Interviewer: The target is a methylated-DNA-[protein]-cysteine S-methyltransferase DNA binding domain-containing protein from Actinomycetota.

Target sequence: MTPEEYTEAVLRMVERIPSGRVMTYGAIADALADESGRNSARRVGTIMARHGGGVPWHRVVGAGGRLPPGHENEARRRLTAEGVPFRGDRVAPSAIN

Starting antibody Fv, numbered sequentially along each chain: VH: EVQLVESGAEVKKPGSSVKVSCKASGDNFEDLPLSWVRQAPGQGLEWMGGIIIFYNETNYAQKFQGRVTITADESTSTAYMELSSLRSEDTAVYYCALLELLANYGPKGGAYLDVWGQGTTVTVSS VL: QSALTQPASVSGSLGQSVTISCTGSSSNVGRYGFVSWYQQHPGKAPNLMIYDTNRASGVSNRFSGSKSGNTASLTISGLQAEDEADYYCSSLAGEIILVFGGGTKLTVL

Predicted starting complex, target first:
Amino acid sequence: MTPEEYTEAVLRMVERIPSGRVMTYGAIADALADESGRNSARRVGTIMARHGGGVPWHRVVGAGGRLPPGHENEARRRLTAEGVPFRGDRVAPSAIN
Amino acid sequence: EVQLVESGAEVKKPGSSVKVSCKASGDNFEDLPLSWVRQAPGQGLEWMGGIIIFYNETNYAQKFQGRVTITADESTSTAYMELSSLRSEDTAVYYCALLELLANYGPKGGAYLDVWGQGTTVTVSS
Amino acid sequence: QSALTQPASVSGSLGQSVTISCTGSSSNVGRYGFVSWYQQHPGKAPNLMIYDTNRASGVSNRFSGSKSGNTASLTISGLQAEDEADYYCSSLAGEIILVFGGGTKLTVL
């Protein structure tokens, strides 16, 4: 899988996360690991940072439900409007795929 | 976890070049952008340039444009910074560091350097 | 390529609090920017302390970051001798281009 193909696969997966659901960077990496031969939450994070502006990026969270740094307020606002439950400043474990 | 180990100290003459290596141990060398930052004696930190290894994409600070070349070898998990036409003011400690890019979802963006090499001292003297 | 301005030095006594400022613009510090903070002891590589409002892993809760207008602040409470170091702020000046403030030497009295 080329870097461009992997990038598109990540973005397509994010586009398909339903309203009211979230995925972690690691879960996205795991879902693509068999086809791509790569499993890196950090690579997914870099792709999201550079190319994720046009997809529902608020539905992608860090380990333990951590919201995207620097975008916590906007992500929380969108996720709350979609019915995603929170535990403190993190997405509740029940909402994490 | 990733650790970054840089090559040993160098003593160079003005007009020559230096090539500093930065070897990553652990996983995911190619997954984050890697930056080079230098620090002259008693001075502050200065970003020189970086590479996004996964995309094979480089960017250089305007001050170093034309003198610096950043490359990577994925087979050895090693990045390189080469600085040419050395002058005495290039005497510095040269650090490699991994860049975490905070998402630019609209007008707001940011980055930070999480993992740093130990630094390579380059001395330029006659 | 916006400059970041830090005071050259600050000082505080053991157990007190000190604040180090980093002033820039709305694009690099303010509403549209993120600031990261680094601690550097003599002869050592810098260590990440704060990114935006988050502490890096393993960093004491005595360290906090905040911002108001176009000024970011690093506050260190309960000063300890080991806090004596140089402190740098940094921001993104372009897509992957970083800029650093000039650095602040913290002296613990």
């Amino acid at each position: 899988m080329t870097p461009e193909e992997y990038t598109e696969a990540v973005l397509r997966m994010v586009e398909r996360i339903p309203s009211g659901r979230v995925m972690t960077y690691g879960a996205i990496a795991d879902a693509l690991a068999d086809e791509s031969g790569r499993n890196s939450a950090r690579r997914v994070g870099t792709i999201m940072a550079r190319h994720g502006g046009g997809v529902p990026w608020h539905r992608v969270v860090g380990a333990g439900g951590r919201l995207p740094p620097g975008h916590e307020n906007e992500a929380r606002r969108r996720l709350t409007a979609e019915g995603v439950p929170f535990r403190g400043d993190r997405v509740a474990p029940s909402a994490i795929n | 976890e990733v650790q970054l180990v840089e090559s040993g100290a160098e003593v160079k003459k003005p007009g020559s070049s230096v090539k500093v290596s930065c070897k990553a141990s652990g996983d995911n060398f190619e997954d984050l952008p890697l930056s080079w930052v230098r620090q002259a004696p008693g001075q502050g930190l200065e970003w020189m340039g970086g590479i996004i290894i996964f995309y094979n994409e480089t960017n250089y600070a305007q001050k170093f444009q034309g003198r610096v070349t950043i490359t990577a070898d994925e087979s050895t998990s090693t990045a390189y910074m080469e600085l040419s036409s050395l002058r005495s003011e290039d005497t510095a400690v040269y650090y490699c560091a991994l860049l975490e890019l905070l998402a630019n979802y609209g007008p707001k963006g940011g980055a930070y350097l999480d993992v740093w090499g130990q630094g390579t001292t380059v001395t330029v003297s006659s | 390529q916006s400059a970041l301005t830090q005071p050259a030095s600050v000082s505080g006594s053991l157990g007190q609090s000190v604040t180090i400022s980093c002033t820039g613009s709305s694009s690099n510090v303010g509403r549209y920017g993120f600031v990261s903070w680094y601690q550097q002891h003599p002869g050592k590589a810098p260590n990440l302390m704060i990114y935006d409002t988050n502490r890096a892993s393993g960093v004491s809760n005595r360290f906090s970051g905040s911002k108001s207008g176009n000024t970011a602040s690093l506050t260190i409470s309960g000063l300890q001798a080991e806090d004596e170091a140089d402190y740098y702020c940094s921001s993104l000046a372009g897509e992957i281009i970083l800029v650093f403030g000039g650095g602040t030497k913290l002296t613990v009295l």

All structures and binding effects here are computed by a model, not measured.

What does VH A103I, in CDR-H3, do?

Designer: It leaves predicted binding about the same, so the starting design remains our reference. Isoleucine keeps alanine's backbone hydrogen bond to target H71 and adds packing against target A49, W57 and P68. VH L101 loses its contact with A49, which may offset the gain.

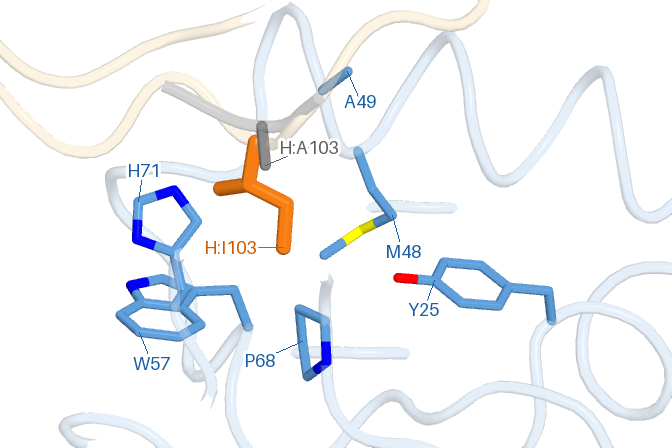
VH A103I, with the old side chain gray, the new one orange, and target residues including A49, W57 and P68 blue. Dashes in these pictures mark polar contacts in a single prediction; only those that persist from model to model count as bonds in the text.

Interviewer: What about VH Y55W+Y105M?

Designer: This mutant underperforms badly in silico. In the reference, VH Y55 in CDR-H2 hydrogen-bonds to target T7 and H51, while VH Y105 lies against target M48, G52, W57 and H71. The mutant cannot be placed reliably, and neither mutation can be blamed alone.

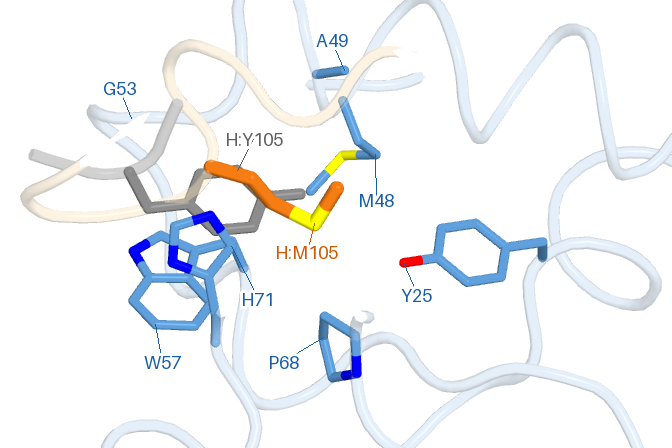
VH Y105M beside target M48, W57 and H71.

Interviewer: And VH N104M?

Designer: It is expected to make little difference. Both residues form a backbone-to-backbone hydrogen bond with target A49, which probably explains why the side chain can change.

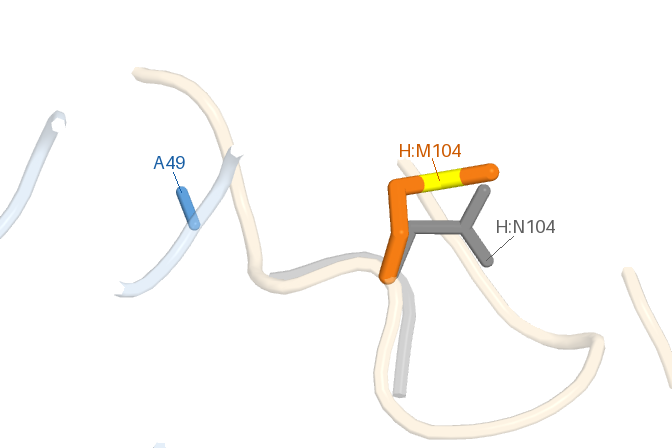
VH N104M beside target A49.

Interviewer: How does VH P33A + VL E95D fare?

Designer: It is predicted to bind much more tightly and becomes the reference. In CDR-H1, proline only grazes target T46, and alanine makes no consistent contact. In CDR-L3, the shorter aspartate keeps the salt bridge to target R50. Elsewhere, VH E100 gains a salt bridge to target R42, VH D31 trades a backbone hydrogen bond to T46 for packing on target S40, and VH L101 leaves target A49. Removing proline may let the loops settle differently, but either mutation could be responsible.

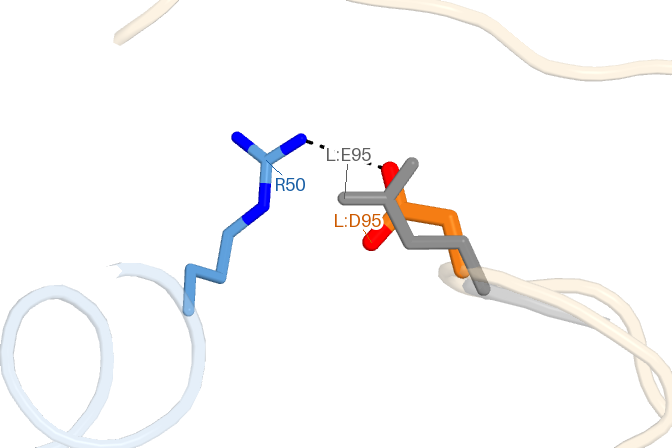
VL E95D beside target R50.

Interviewer: What happens with VH L102I?

Designer: It outperforms the reference in silico and is carried forward. Leucine rests on target P69, whereas isoleucine only brushes the P69–H71 loop. VH L101 regains target A49, but VH K108 loses its hydrogen bond to the backbone of target G70. These contacts do not clearly explain the gain.

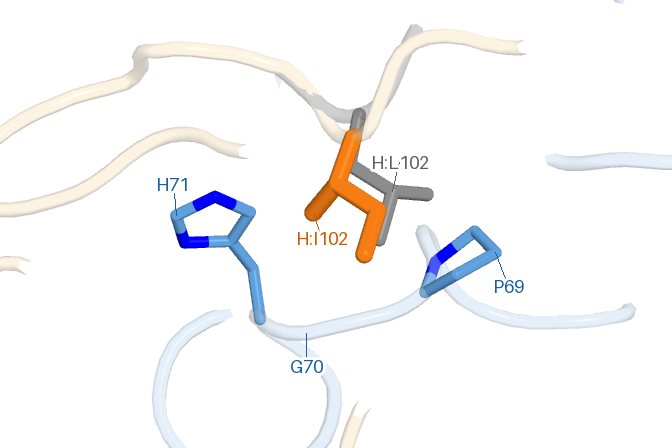
VH L102I beside target P69, G70 and H71.

Interviewer: And VH A103I+Y105A?

Designer: The pair is expected to help, and both mutations join the reference. Isoleucine extends alanine's packing from target A49 to M48, W57 and P68, all surfaces the tyrosine covered, while VH A105 touches only W57. Since VH A103I was neutral with the tyrosine present, the two positions may compete for space, with isoleucine fitting better beside a small neighbour. In CDR-H2, VH F54 and Y55 also gain packing on target I47 and H51, respectively.

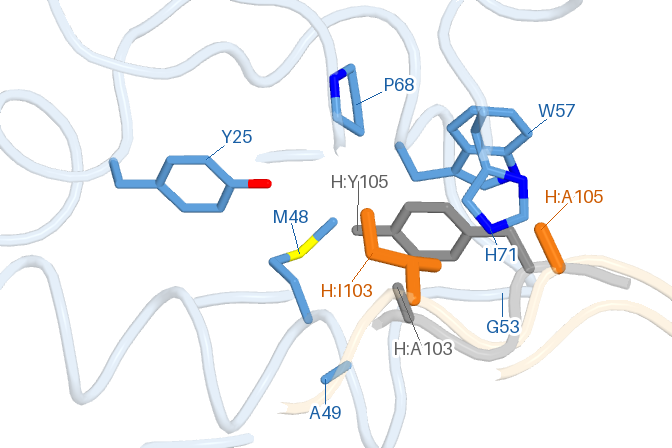
VH A103I+Y105A among target M48, A49, W57 and P68.

Interviewer: What does VH D31H+F54R do?

Designer: It is predicted to bind far more weakly, with no dependable bound structure. It replaces an aspartate that salt-bridges target R43 and a phenylalanine that sits against target P3, Y6, R43 and I47. Removing an acid and adding a positive charge plausibly suits this arginine-bearing surface poorly.

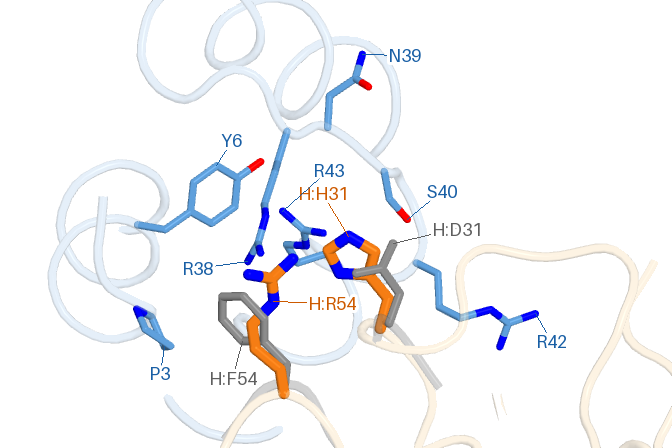
VH D31H+F54R laid onto the reference's pose, near target P3, Y6, S40, R42 and R43.

Interviewer: How about VH L98D+I103A?

Designer: It underperforms in silico. At the base of CDR-H3, aspartate forms a salt bridge with target R42, which leucine hardly reaches. Alanine keeps the backbone bond to target H71 but gives up the packing on M48, A49, W57 and P68. That loss may outweigh the new bridge, though the aspartate could carry its own cost.

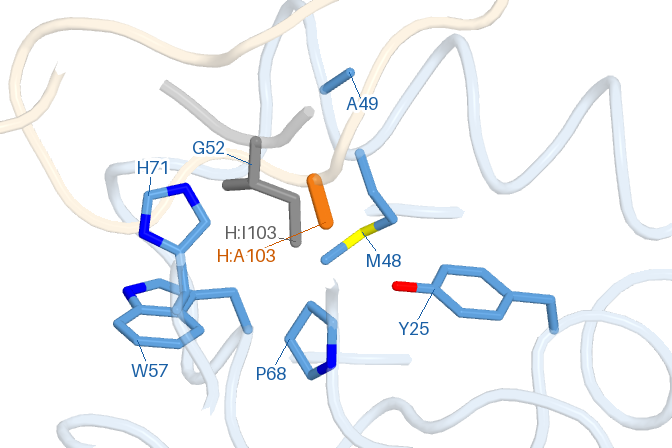
VH I103A among target M48, A49, W57 and P68.

Interviewer: And VL F34W, in CDR-L1?

Designer: It is expected to hurt considerably. Phenylalanine touches target G70, and tryptophan reaches H71 too. However, VL Y51 loses its hydrogen bond to target R66, and VH F54 and Y55 lose their packing on target I47 and H51. The larger ring may shift how the whole antibody sits.

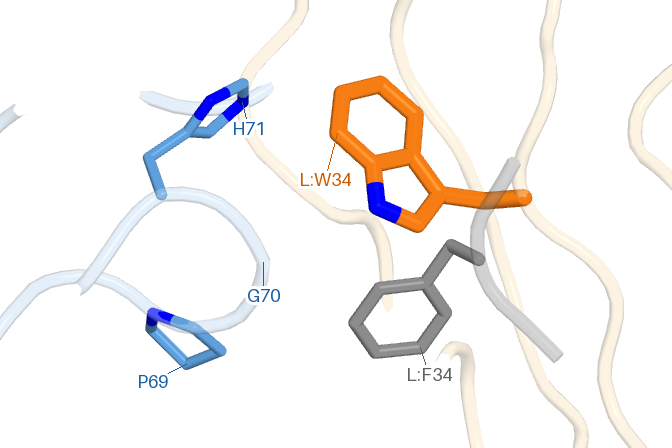
VL F34W beside target P69, G70 and H71.

Interviewer: What comes of VH F54A+L98N?

Designer: Predicted binding is much weaker. Alanine only skims target P3 and R43, where phenylalanine covers both along with Y6 and I47. Asparagine, like leucine, scarcely meets target R42. The missing ring is the visible loss, but a polar residue at VH 98 might also unsettle CDR-H3.

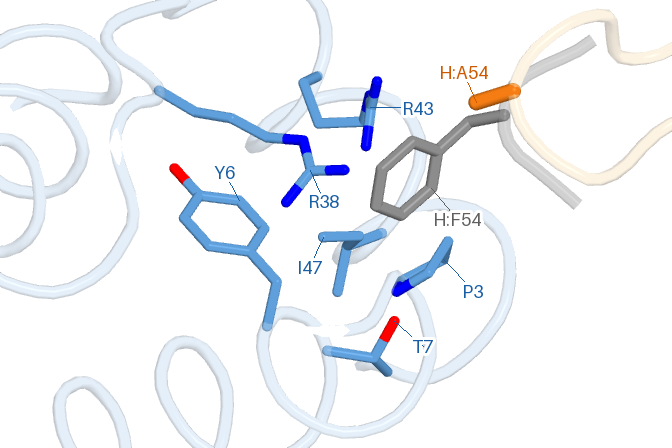
VH F54A beside target P3, Y6, R43 and I47.

Interviewer: And VH D31Q+I103W?

Designer: It underperforms by a wide margin in silico, and its placement is too uncertain to read contacts from. Glutamine lacks the charge that pairs with target R43, and tryptophan may be too large for isoleucine's place beside target W57. Their effects cannot be separated.

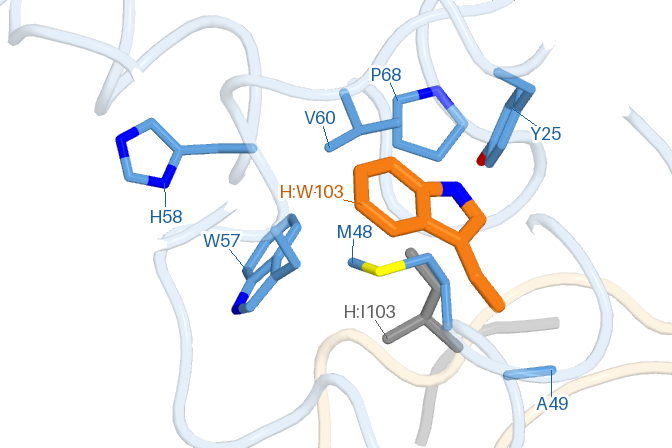
VH I103W among target M48, A49, W57 and P68.

Interviewer: What about VH I103L?

Designer: It performs about equally in silico, so isoleucine stays. Leucine keeps target A49, W57 and the backbone bond to H71, exchanging packing on M48 and P68 for G52 and H71. This patch seems to accept either branched hydrophobic shape.

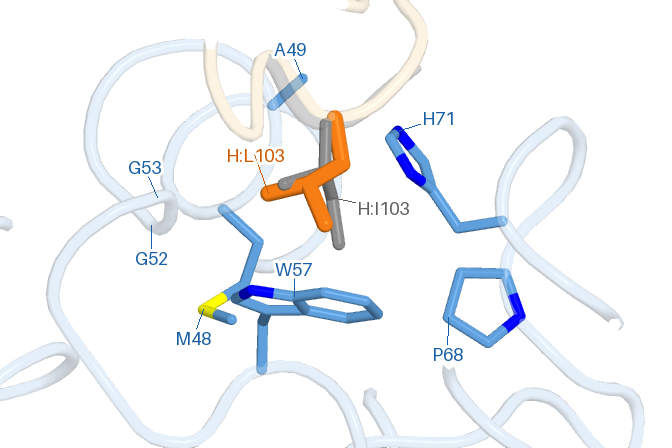
VH I103L among target A49, G52, W57 and H71.

Interviewer: How does VH D31Y+K108T do?

Designer: These mutations are expected to hurt a great deal. Tyrosine lies against target S40 and R43 without aspartate's hydrogen bond or salt bridge. In CDR-H3, threonine just grazes target H71, whereas the longer lysine packs there and hydrogen-bonds to the G70 backbone. Either loss of polar contacts could matter.

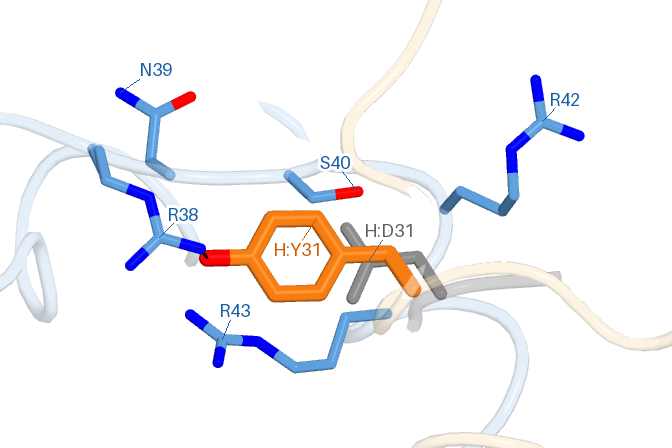
VH D31Y beside target S40, R42 and R43.

Interviewer: And VH L98W+L101E?

Designer: This mutant is predicted to bind far more weakly, and no trustworthy arrangement emerges. VH L101 normally leans on target R50, so glutamate might seem a natural partner, but it sacrifices hydrophobic surface. Tryptophan, replacing a leucine at the edge of target R42, might crowd the loop's base. Both explanations are tentative.

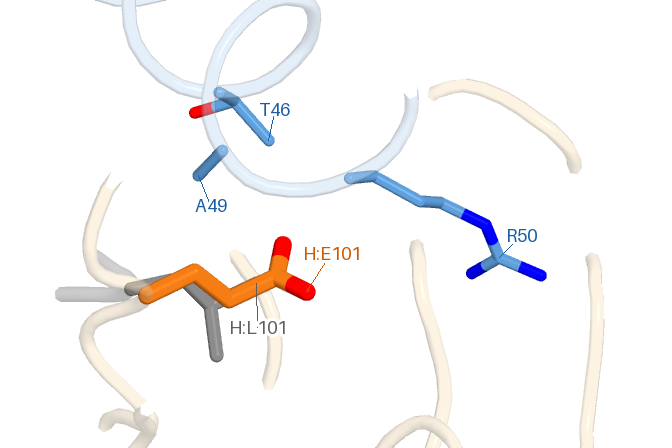
VH L101E beside target T46, A49 and R50.

Interviewer: What does VH A105F do?

Designer: In silico, it underperforms the reference. The ring keeps target W57 and adds H71, but VH D31, F54 and Y55 lose packing on target R42, I47 and H51, respectively. This fits the idea that VH 105 is best kept small when VH 103 is isoleucine.

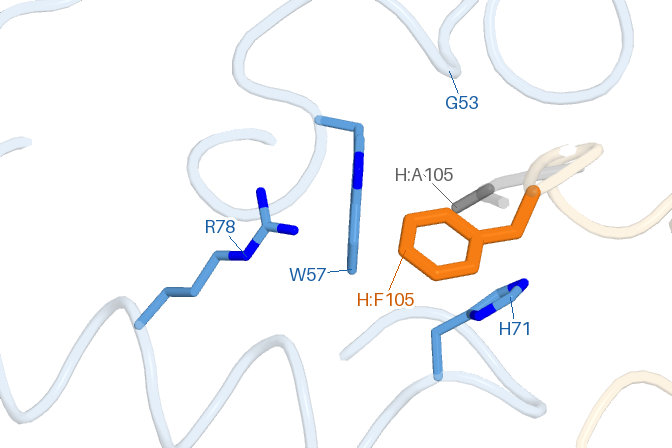
VH A105F beside target W57 and H71.

Interviewer: And VH I102F?

Designer: Weaker binding is predicted. Phenylalanine contacts target P69 just as isoleucine now does, while the same packing by VH D31, F54 and Y55 disappears. Added bulk again seems to disturb distant contacts.

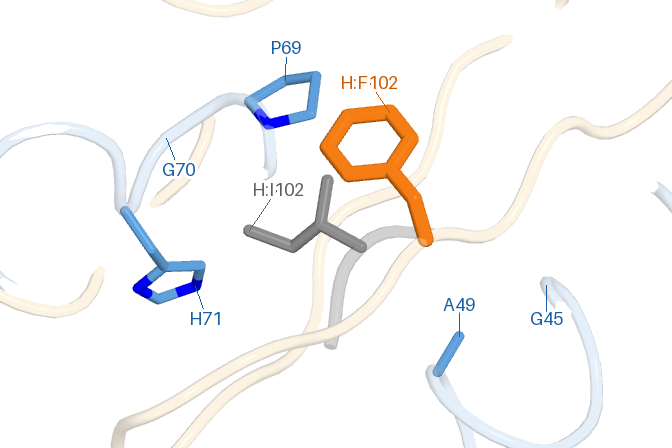
VH I102F beside target P69, G70 and H71.

Interviewer: Which design comes out best overall?

Designer: The one carrying VH P33A+L102I+A103I+Y105A and VL E95D. It is predicted to bind much more tightly than the start, with a confidently modelled interface.

Its sequence: VH: EVQLVESGAEVKKPGSSVKVSCKASGDNFEDLALSWVRQAPGQGLEWMGGIIIFYNETNYAQKFQGRVTITADESTSTAYMELSSLRSEDTAVYYCALLELIINAGPKGGAYLDVWGQGTTVTVSS VL: QSALTQPASVSGSLGQSVTISCTGSSSNVGRYGFVSWYQQHPGKAPNLMIYDTNRASGVSNRFSGSKSGNTASLTISGLQAEDEADYYCSSLAGDIILVFGGGTKLTVL

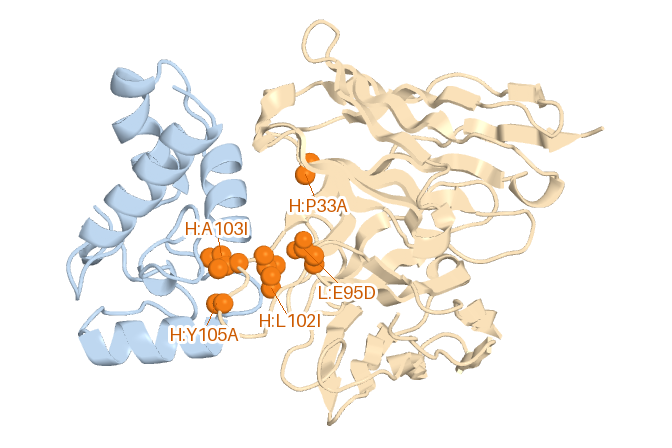
The final complex, with the target pale blue, the binder pale orange, and side chains that differ from the start as orange spheres.

Interviewer: What does this target want from a binder?

Designer: The predictions favor acids facing its helical arginines: VH D27 and E100 at target R42, VH E30 and D31 at R43, and VH E57 and VL D95 at R50. Aromatic VH F54 and Y55 cover the helices around target P3, I47 and H51, although these two and VH D31 change only in paired mutations. Alanine at VH 33 and aspartate at VL 95 are likewise supported only as a pair.

In CDR-H3, the favored pattern is leucine at VH 101 against target R50, isoleucine at VH 102 against P69, and isoleucine or leucine at VH 103 against A49 and W57, with a small residue at VH 105. VH 104 makes its contact through the backbone and tolerates methionine. VH K108, VL F34 and VL Y51 hold the target loop around P69 and G70.

The predictions argue against stripping away the VH D31 charge or the VH F54 ring, and against phenylalanine at VH 102 or 105 or tryptophan at VL 34. Those larger rings keep or add local contacts, yet coincide with losses across the rest of the interface.